# Shaping an antibody Fv against ribosomal protein bL21

The target is large ribosomal subunit protein bL21 from Actinomycetes: MFAVVKASGFQRLVEVGSVISIDPTNVDSGGFVHFPVLLLVDGAEVVSDPDKLRLARVSAKFLRKLRGPKVRIHKFKNKTGYHKRQGHRQGVYVFSVTSIERGD

The starting binder is an antibody Fv: VH: QVQLVQSGAEVKKPGASVKVSCKASGYIYEYSFSHWVRQAPGQGLEWMGYILPSFSYTKYHQNFKDRVTMTRDTSISTAYMELSRLRSDDTAVYYCARNNLPDDGGYLLYYWGQGTTVTVSS VL: DIVMSQSPSSLSASVGDRVTITCKSSQSLFSKYRSLNGLAWYQQKPGKSPKLLIYWGSTRASGVPDRFSGSGSGTDFTLTISSLQPEDFATYYCQQSVYLLTFGQGTKLEIK

Backbone model:
Amino acid sequence: MFAVVKASGFQRLVEVGSVISIDPTNVDSGGFVHFPVLLLVDGAEVVSDPDKLRLARVSAKFLRKLRGPKVRIHKFKNKTGYHKRQGHRQGVYVFSVTSIERGD
Amino acid sequence: QVQLVQSGAEVKKPGASVKVSCKASGYIYEYSFSHWVRQAPGQGLEWMGYILPSFSYTKYHQNFKDRVTMTRDTSISTAYMELSRLRSDDTAVYYCARNNLPDDGGYLLYYWGQGTTVTVSS
Amino acid sequence: DIVMSQSPSSLSASVGDRVTITCKSSQSLFSKYRSLNGLAWYQQKPGKSPKLLIYWGSTRASGVPDRFSGSGSGTDFTLTISSLQPEDFATYYCQQSVYLLTFGQGTKLEIK
């Protein structure tokens, strides 16, 4: 069984046990995040109807925060309007997908 | 409405590789599966595997998994099947096929390409 | 793999005959999620690509004449052509969709 989910504005294909890194996001009090499901594939069945997918549930447990490397990049002096603050990459949240539930 | 057009016939020697293309035109459902099916002369249909082009996610039949690679170029709506270490018994017509509807299952092969004849001979 | 066995391997018949082709699977094709069987039938004429005829065991695909019907459940399935037409001489394949995809070996329907 695998699902396609929307995570921080991107589509990702996940299975139970998938480890994914995404931009920091709100995590519930139990340490879980839940993703909108865009596609569910369960053996012979492919579910893509939004009405049926509202019943599906993909949950992932927060594992850790990874800090991005200290970035030393050449600033392009001619980049108008772009002002990169040092340390702008604040890291990513790492999750493990714990369940994919069809809900029907 | 959906049309699948495959690359032309190929003649190969044993040990070579072949790469067949399948270009889709018309409306393509975002999560449509691209299947590959072959047919040796006078023989039945043999499913080789699929790719889900949106994610480059593949499933191969166990008989081909060591020799087949399925890829895609979504910018030109084209799927590819490459078969390596060719043998004479790989001589066949190779078809691409796709499902059409979101909820009719990824394995209902509504649209078929015209087929690509691959001949493997010394 | 789910093995699909078709019978007969070839068949001679005349225009107007009623024809039956059987397909047996090594495992049940019944999907409790849809309450349907994951079985399809395809027609292939010489030099042409296969054409979907029947899916979910008994549902006719768009544009398929009503003389074609599918029946059966579980492991045993039948394609019936109620009154054979000249354009029906072809090879017919069953296909399971319960675990990946496999085809039957085919049934060649020839004019007598």
């Amino acid at each position: 069984m695998f699902a396609v989910v929307k995570a921080s504005g991107f589509q990702r294909l996940v299975e139970v046990g998938s480890v994914i890194s995404i931009d920091p996001t709100n995590v519930d009090s139990g340490g879980f995040v839940h993703f909108p499901v865009l596609l569910l594939v369960d053996g012979a069945e492919v579910v893509s109807d939004p009405d049926k997918l509202r019943l599906a549930r993909v949950s992932a447990k927060f594992l850790r925060k990874l800090r991005g490397p200290k970035v030393r990049i050449h600033k392009f002096k001619n980049k108008t309007g772009y002002h990169k603050r040092q340390g702008h990459r604040q890291g990513v949240y790492v999750f493990s997908v714990t369940s994919i539930e069809r809900g029907d | 409405q959906v049309q699948l057009v495959q690359s032309g016939a190929e003649v190969k020697k044993p040990g070579a590789s072949v790469k067949v293309s399948c270009k889709a035109s018309g409306y393509i459902y975002e999560y449509s599966f691209s299947h590959w099916v072959r047919q040796a002369p006078g023989q039945g249909l043999e499913w080789m595997g699929y790719i889900l082009p949106s994610f480059s996610y593949t499933k191969y039949h166990q008989n081909f998994k060591d020799r087949v690679t399925m890829t895609r170029d979504t910018s030109i709506s084209t799927a590819y099947m490459e078969l390596s270490r060719l043998r004479s018994d790989d001589t066949a017509v190779y078809y691409c096929a796709r499902n059409n509807l979101p909820d009719d299952g990824g394995y209902l092969l509504y649209y078929w390409g015209q087929g690509t004849t691959v001949t493997v001979s010394s | 793999d789910i093995v699909m066995s078709q019978s007969p391997s070839s068949l001679s018949a005349s225009v107007g005959d009623r024809v039956t082709i059987t397909c047996k699977s090594s495992q049940s094709l019944f999907s409790k999620y849809r309450s349907l069987n994951g079985l399809a039938w395809y027609q292939q004429k010489p030099g042409k690509s296969p054409k979907l005829l029947i899916y979910w065991g008994s549902t006719r695909a768009s544009g398929v004449p009503d003389r074609f019907s599918g029946s059966g459940s579980g492991t045993d399935f039948t394609l019936t052509i109620s009154s054979l037409q000249p354009e029906d001489f072809a090879t017919y394949y069953c296909q399971q969709s319960v675990y990946l995809l496999t085809f039957g070996q085919g049934t060649k329907l020839e004019i007598k």

The site lies mostly on target strands. It offers hydrophobic Phe2, Val4, Leu13, Leu39, Val41 and Val46, alongside polar Gln11 and charged Arg12 and Glu45. Target loops add Glu15, Ala44, Ser48, Arg102 and Asp104.

HC and LC mark the binder's heavy and light chains, each numbered sequentially. Every structure and outcome here is computed, and none has been measured at the bench. Each trial modifies the working design, the best so far, which begins as the starting Fv.

## 1. HC L52G and D103T

HC Leu52 in CDR-H2 rests against target Phe2, while HC Asp103 in CDR-H3 pairs with target Lys52 and touches like-charged Asp49. How does the L52G/D103T variant compare with the working design?

It is predicted to bind far more weakly, and no reliable pose emerges. Stripping hydrophobic cover from target Phe2 is a plausible cause, but the mutations cannot be separated here.

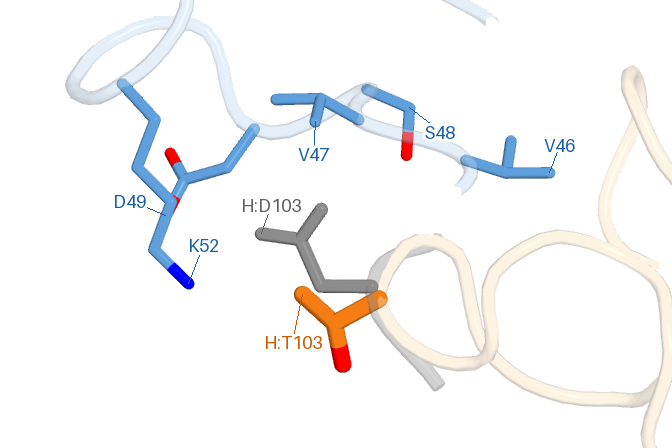
HC D103T, overlaid on the earlier pose, with the old side chain gray, the new one orange and target residues, including Asp49 and Lys52, blue. These views use one predicted model apiece and draw its polar contacts as dashes; the description keeps to bonds found in a majority of the models.

## 2. HC Y50A and P102D

HC Tyr50 in CDR-H2 grazes target Phe2, and HC Pro102 in CDR-H3 makes a backbone hydrogen bond to target Ser48. Is predicted binding impaired by Y50A with P102D?

Yes, severely. The complex is too uncertain to interpret, though losing either an aromatic ring or a rigid proline could reshape the binding loops.

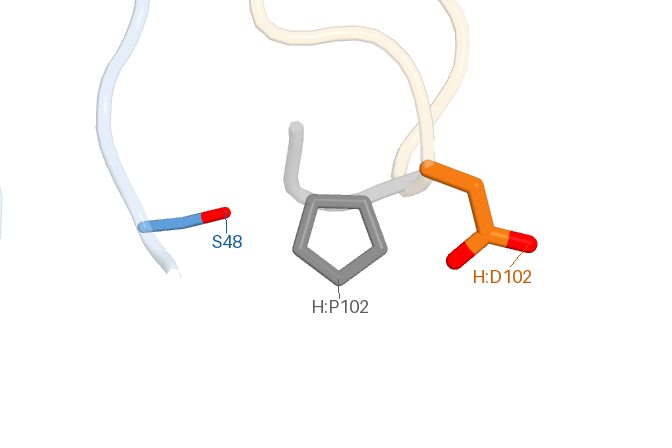
HC P102D beside target Ser48.

## 3. HC P102W and G105Y

HC Pro102 bonds to target Ser48, and nearby HC Gly105 brushes target Val46. Would P102W with G105Y leave the Fv binding any differently?

Yes, more weakly, according to the prediction. There is no dependable pose, so crowding of CDR-H3 by the large rings is only a guess.

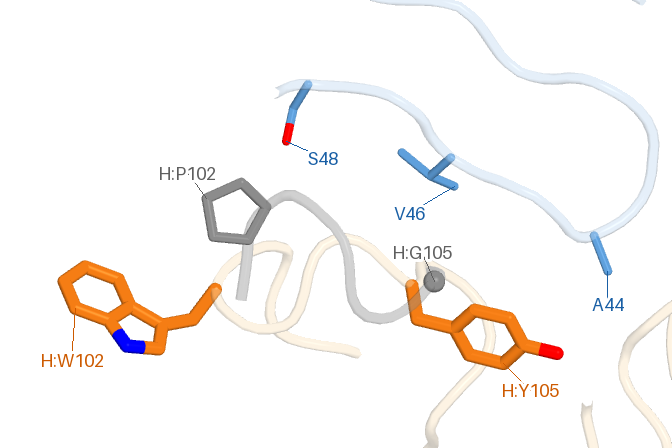
HC P102W and G105Y with target Ala44, Val46 and Ser48.

## 4. HC Y57R

HC Tyr57 in CDR-H2 lies against target Phe2 and Leu13. Does the Y57R variant bind more tightly than the working design?

No, it is modelled to bind about as tightly, and tyrosine stays. Arginine keeps those contacts and adds a salt bridge to target Glu15. Its long stem probably substitutes for the ring, while the charge pair brings little net gain.

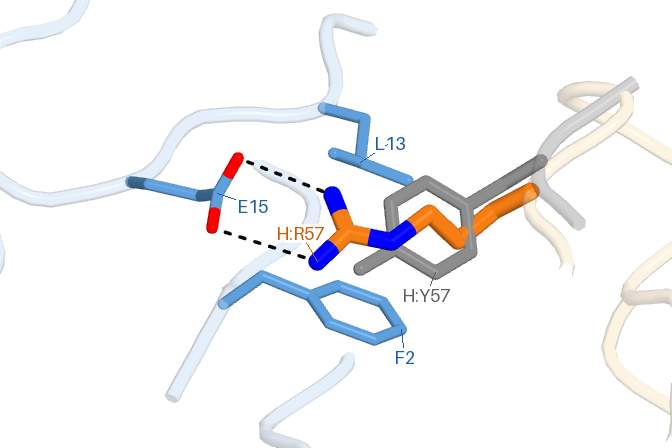
HC Y57R with target Phe2, Leu13 and Glu15.

## 5. HC Y57I and P102Q

HC Tyr57 covers target Phe2 and Leu13, and HC Pro102 meets target Ser48. True or false: Y57I with P102Q would boost affinity?

False; predicted affinity falls sharply, and the Fv cannot be placed with confidence. Shorter reach at HC position 57, a looser CDR-H3, or both could be responsible.

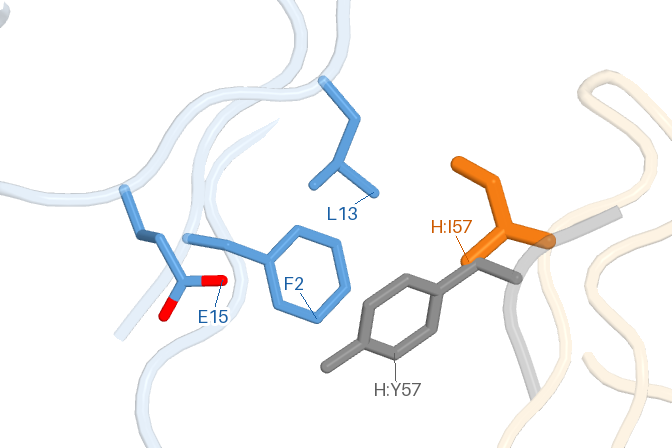
HC Y57I with target Phe2, Leu13 and Glu15.

## 6. HC D103V

HC Asp103 faces both attraction from target Lys52 and repulsion from target Asp49. How does binding compare after D103V?

Computed binding is about the same, so the mutation is not kept. Valine makes a backbone hydrogen bond to target Ser48, and HC Asp104 takes over the salt bridge to Lys52. That handover may be why the original aspartate is dispensable.

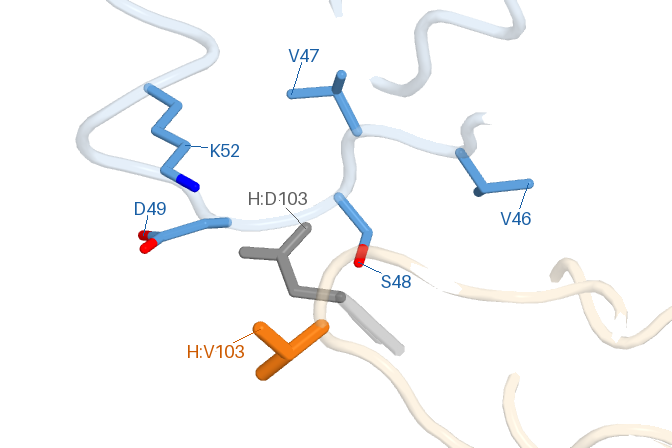
HC D103V near target Ser48, Asp49 and Lys52.

## 7. HC F55L and LC Y33H

HC Phe55 in CDR-H2 nestles among target Val4, Gln11, Arg12 and Leu13. LC Tyr33 in CDR-L1 leans on target Glu45 and Arg102. Do F55L and Y33H impair binding?

Yes, predicted binding suffers, and no trustworthy pose results. Both side chains shrink, so either could lose useful packing.

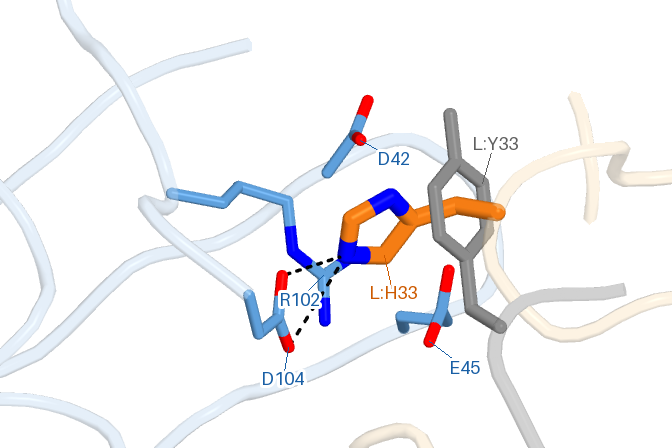
LC Y33H with target Asp42, Glu45, Arg102 and Asp104.

## 8. HC G106V and LC V98Y

HC Gly106 in CDR-H3 skims target Val46, while LC Val98 in CDR-L3 shares a backbone hydrogen bond with target Ala44. Would G106V with V98Y make any difference to binding?

Yes, it is predicted to be far stronger, and both mutations enter the working design. HC Val106 now packs against Ala44 and takes over the backbone bond, leaving LC Tyr98 in only glancing contact. HC Phe33 in CDR-H1 trades target Val46 for Phe2 and Val41, and HC Tyr57 gains a hydrogen bond to target Glu15. HC Glu30 and Tyr31 release target Gln11 and Leu38, respectively. The Fv seems to settle into a better fit, although neither mutation can be credited alone.

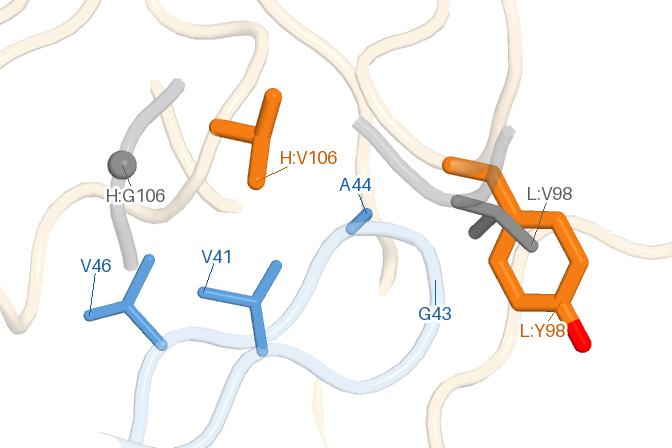
HC G106V and LC V98Y with target Val41, Gly43, Ala44 and Val46.

## 9. HC F55E

HC Phe55 now sits against target Val4, Gln11 and Leu13. Does the F55E variant bind more tightly?

No, far less tightly in the prediction, with no credible pose. The likely reason is that glutamate brings a charge to a largely hydrophobic patch, where shedding its water is costly.

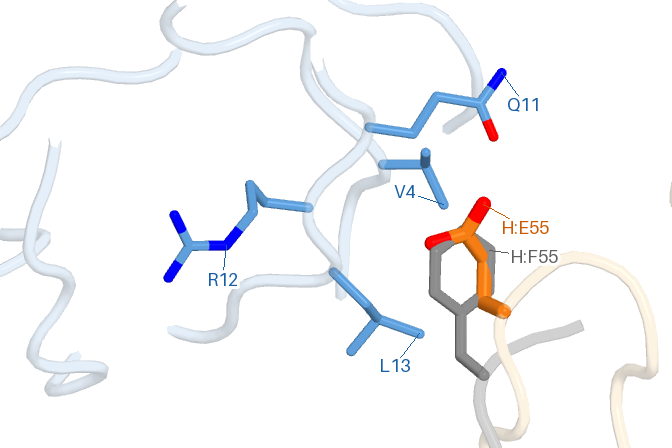
HC F55E with target Val4, Gln11, Arg12 and Leu13.

## 10. HC P102K

In the working design, HC Pro102 rests on target Ser48. True or false: P102K would raise affinity?

False; computed affinity goes down. Lysine finds no lasting contact with the target. Proline restricts its own backbone and may hold CDR-H3 in a useful shape.

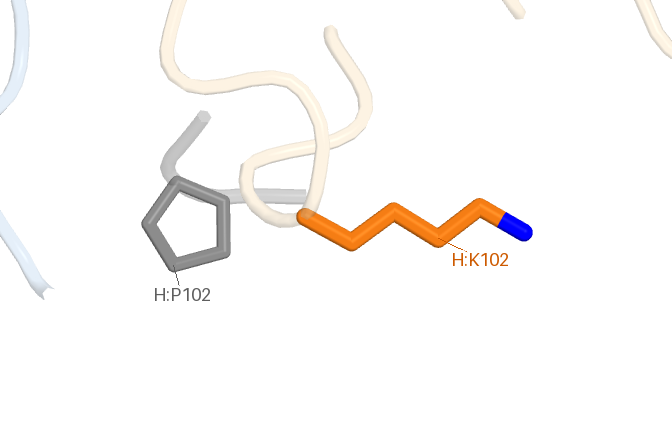
HC P102K, with the old binder laid onto the new pose and no target residue close enough to draw.

## 11. HC F55Y and G105W

HC Phe55 contacts target Val4, Gln11 and Leu13, while HC Gly105 just reaches target Ala44 and Val46. How does the F55Y/G105W variant fare?

It is expected to bind much more weakly. Tyrosine keeps Val4 and Leu13 and hydrogen-bonds to Gln11, and tryptophan meets Ala44. However, HC Pro102 loses target Ser48 and LC Tyr33 loses target Glu45. The extra bulk may buy local contacts at the expense of overall fit.

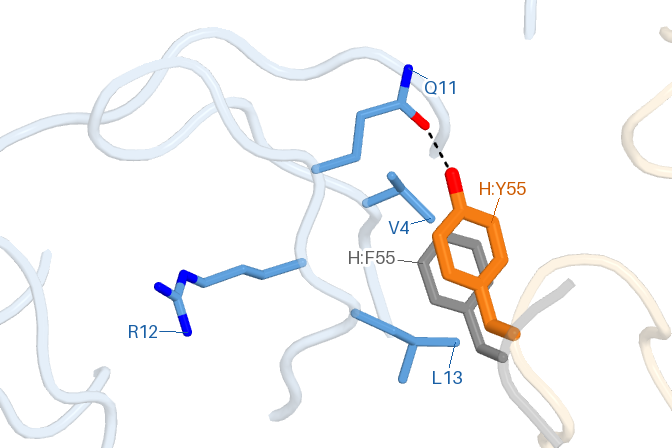
HC F55Y with target Val4, Gln11, Arg12 and Leu13.

## 12. LC Y33R

LC Tyr33 lies against target Glu45 and Arg102. Is binding impaired by Y33R?

Not at all; predicted binding improves, and the mutation joins the working design. Arginine forms a salt bridge with target Asp104 and hydrogen-bonds to its backbone. These gains apparently outweigh repulsion from target Arg102, which it also touches.

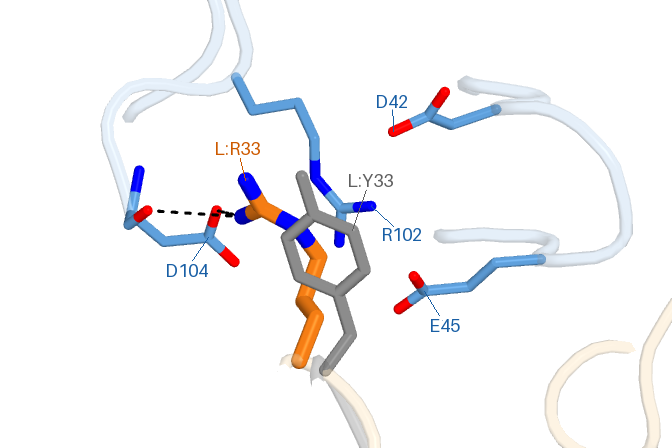
LC Y33R with target Asp42, Glu45, Arg102 and Asp104.

## 13. HC G105L

HC Gly105 makes only faint contact with target Ala44 and Val46. Would G105L alter binding?

Yes, modelled binding weakens. Leucine adds no real contact of its own. HC Leu101 and Val106 pick up target Val46, and LC Arg34 pairs with target Glu45, but HC Pro102 leaves target Val46 and Ser48, and HC Tyr57 stops packing against target Glu15. Glycine may permit a loop shape that larger residues disturb.

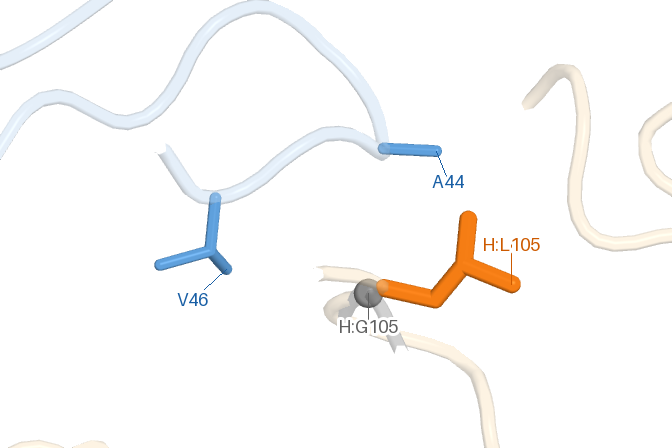
HC G105L beside target Ala44 and Val46.

## 14. HC V106I and LC Y98W

HC Val106 holds target Ala44 through packing and a backbone bond, while LC Tyr98 grazes it. Does the V106I/Y98W variant bind more tightly?

No, its predicted binding is far weaker. Isoleucine preserves valine's contacts, tryptophan presses on Ala44, and LC Arg34 gains a salt bridge to target Glu45. Meanwhile, HC Phe33 and Tyr57 lose packing against target Val41 and Glu15, respectively. Added bulk around Ala44 may lever other loops out of place.

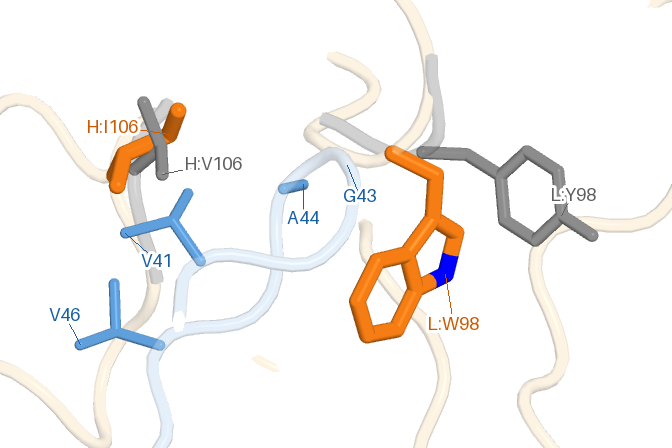
HC V106I and LC Y98W with target Val41, Gly43, Ala44 and Val46.

## 15. HC G105I and LC R33L

HC Gly105 brushes target Ala44 and Val46, and LC Arg33 engages target Arg102 and Asp104. True or false: G105I with R33L would increase affinity?

False; computed affinity drops steeply. Both new side chains make only marginal contact, the bonds to target Asp104 disappear, and HC Pro102 slips off target Val46 and Ser48. A salt bridge from LC Arg34 to target Glu45 does not appear to compensate. Given trials 12 and 13, both mutations probably contribute.

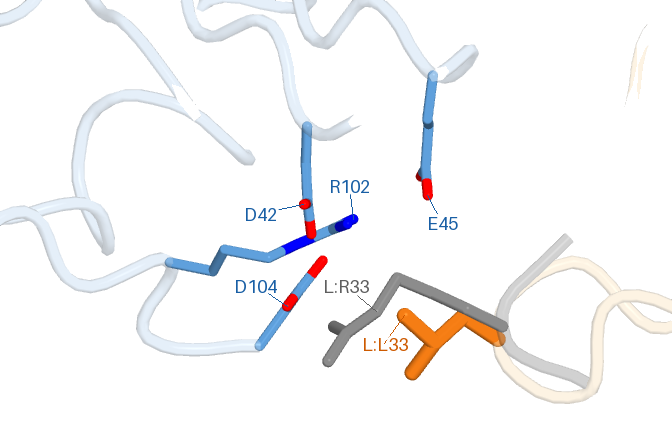
LC R33L with target Asp42, Glu45, Arg102 and Asp104.

## 16. HC P102L

HC Pro102 sits against target Val46 and Ser48. How does the P102L variant compare?

It is predicted to bind more weakly. Leucine makes no consistent target contact, although HC Leu101 reaches Val46. Since a hydrophobic replacement loses ground as lysine does, proline's backbone constraint is probably what matters.

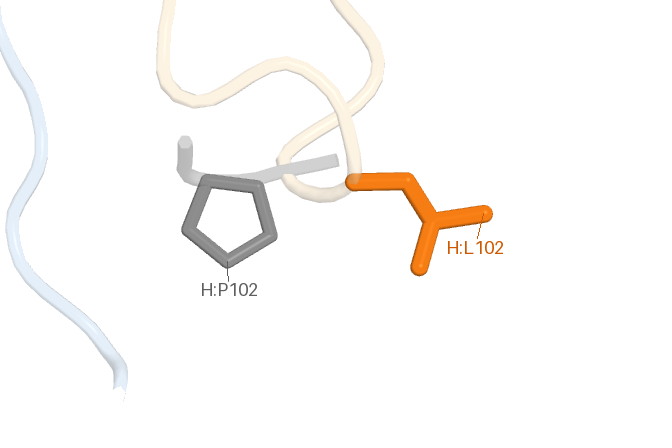
HC P102L, with the old binder overlaid on the new pose and no target residue within drawing range.

## 17. HC D104G

HC Asp104 in CDR-H3 has no stable partner on the target. Does D104G impair binding?

No, predicted binding is preserved, and the working design stays unchanged. Glycine has no stable partner either. HC Glu30 regains its hydrogen bond to target Gln11, while HC Pro102 loses target Val46 and Ser48, suggesting that proline's value goes beyond those contacts.

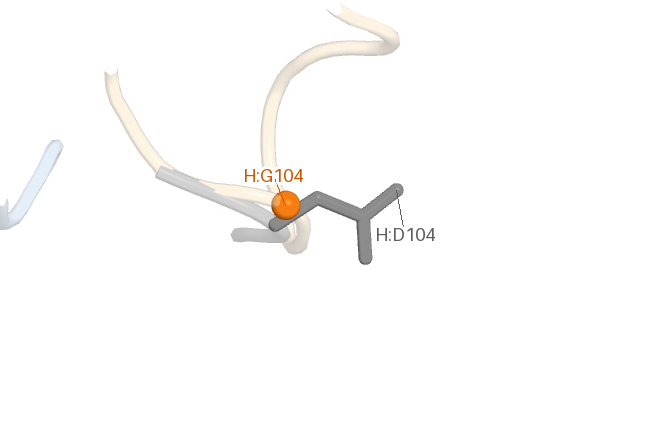
HC D104G, with no target residue near enough to show.

## 18. HC Y50M and LC Y98M

HC Tyr50 only skims target Phe2, as LC Tyr98 does target Ala44. Would Y50M with Y98M change binding?

Yes, it is modelled to weaken. HC Met50 has no steady contact, LC Met98 still grazes Ala44, and HC Tyr57 loses its packing and hydrogen bond with target Glu15. One or both replaced rings may support the interface indirectly.

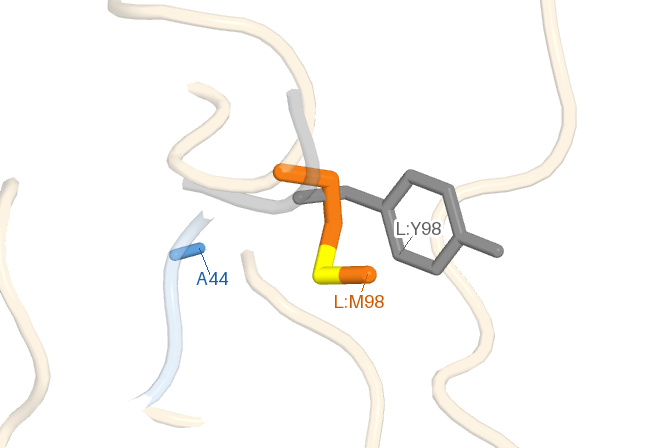
LC Y98M beside target Ala44.

## What this target wants from a binder

The best design carries HC G106V, LC V98Y and LC Y33R. It is predicted to bind far better than the start, with moderate confidence in its interface.

Its sequence is: VH: QVQLVQSGAEVKKPGASVKVSCKASGYIYEYSFSHWVRQAPGQGLEWMGYILPSFSYTKYHQNFKDRVTMTRDTSISTAYMELSRLRSDDTAVYYCARNNLPDDGVYLLYYWGQGTTVTVSS VL: DIVMSQSPSSLSASVGDRVTITCKSSQSLFSKRRSLNGLAWYQQKPGKSPKLLIYWGSTRASGVPDRFSGSGSGTDFTLTISSLQPEDFATYYCQQSYYLLTFGQGTKLEIK

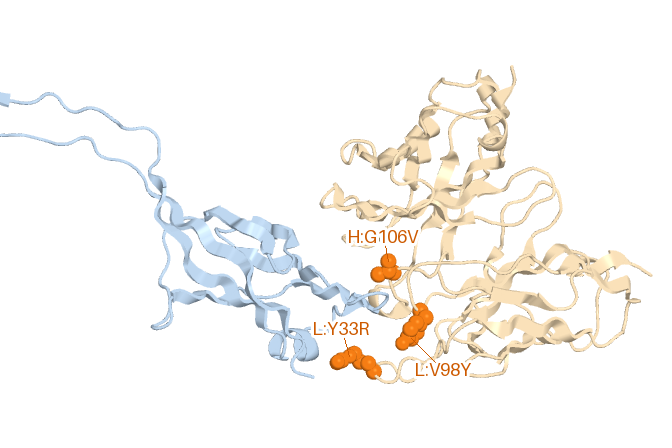
The final complex, with the target pale blue, the binder pale orange and side chains that differ from the start as orange spheres.

The predictions favor hydrophobic and aromatic cover over target Phe2, Val4, Leu13, Leu39 and Val41, supplied by HC Tyr31, Phe33, Leu52, Phe55 and Tyr57. HC position 57 accepts tyrosine or arginine, both of which combine packing with a polar tip for target Glu15.

Around target Ala44, they favor HC Val106, with its backbone hydrogen bond, in combination with LC Tyr98, while HC Tyr107 adds packing. Arginine at LC position 33 suits target Asp104. CDR-H3 fares best with HC Pro102 and Gly105, probably for their backbone properties, whereas HC Asp103 and Asp104 each tolerate a neutral replacement.

The predictions argue against a negative charge at HC position 55, replacing that proline or glycine, and enlarging HC Val106 and LC Tyr98 together. A new local contact is worth weighing against whatever it displaces elsewhere.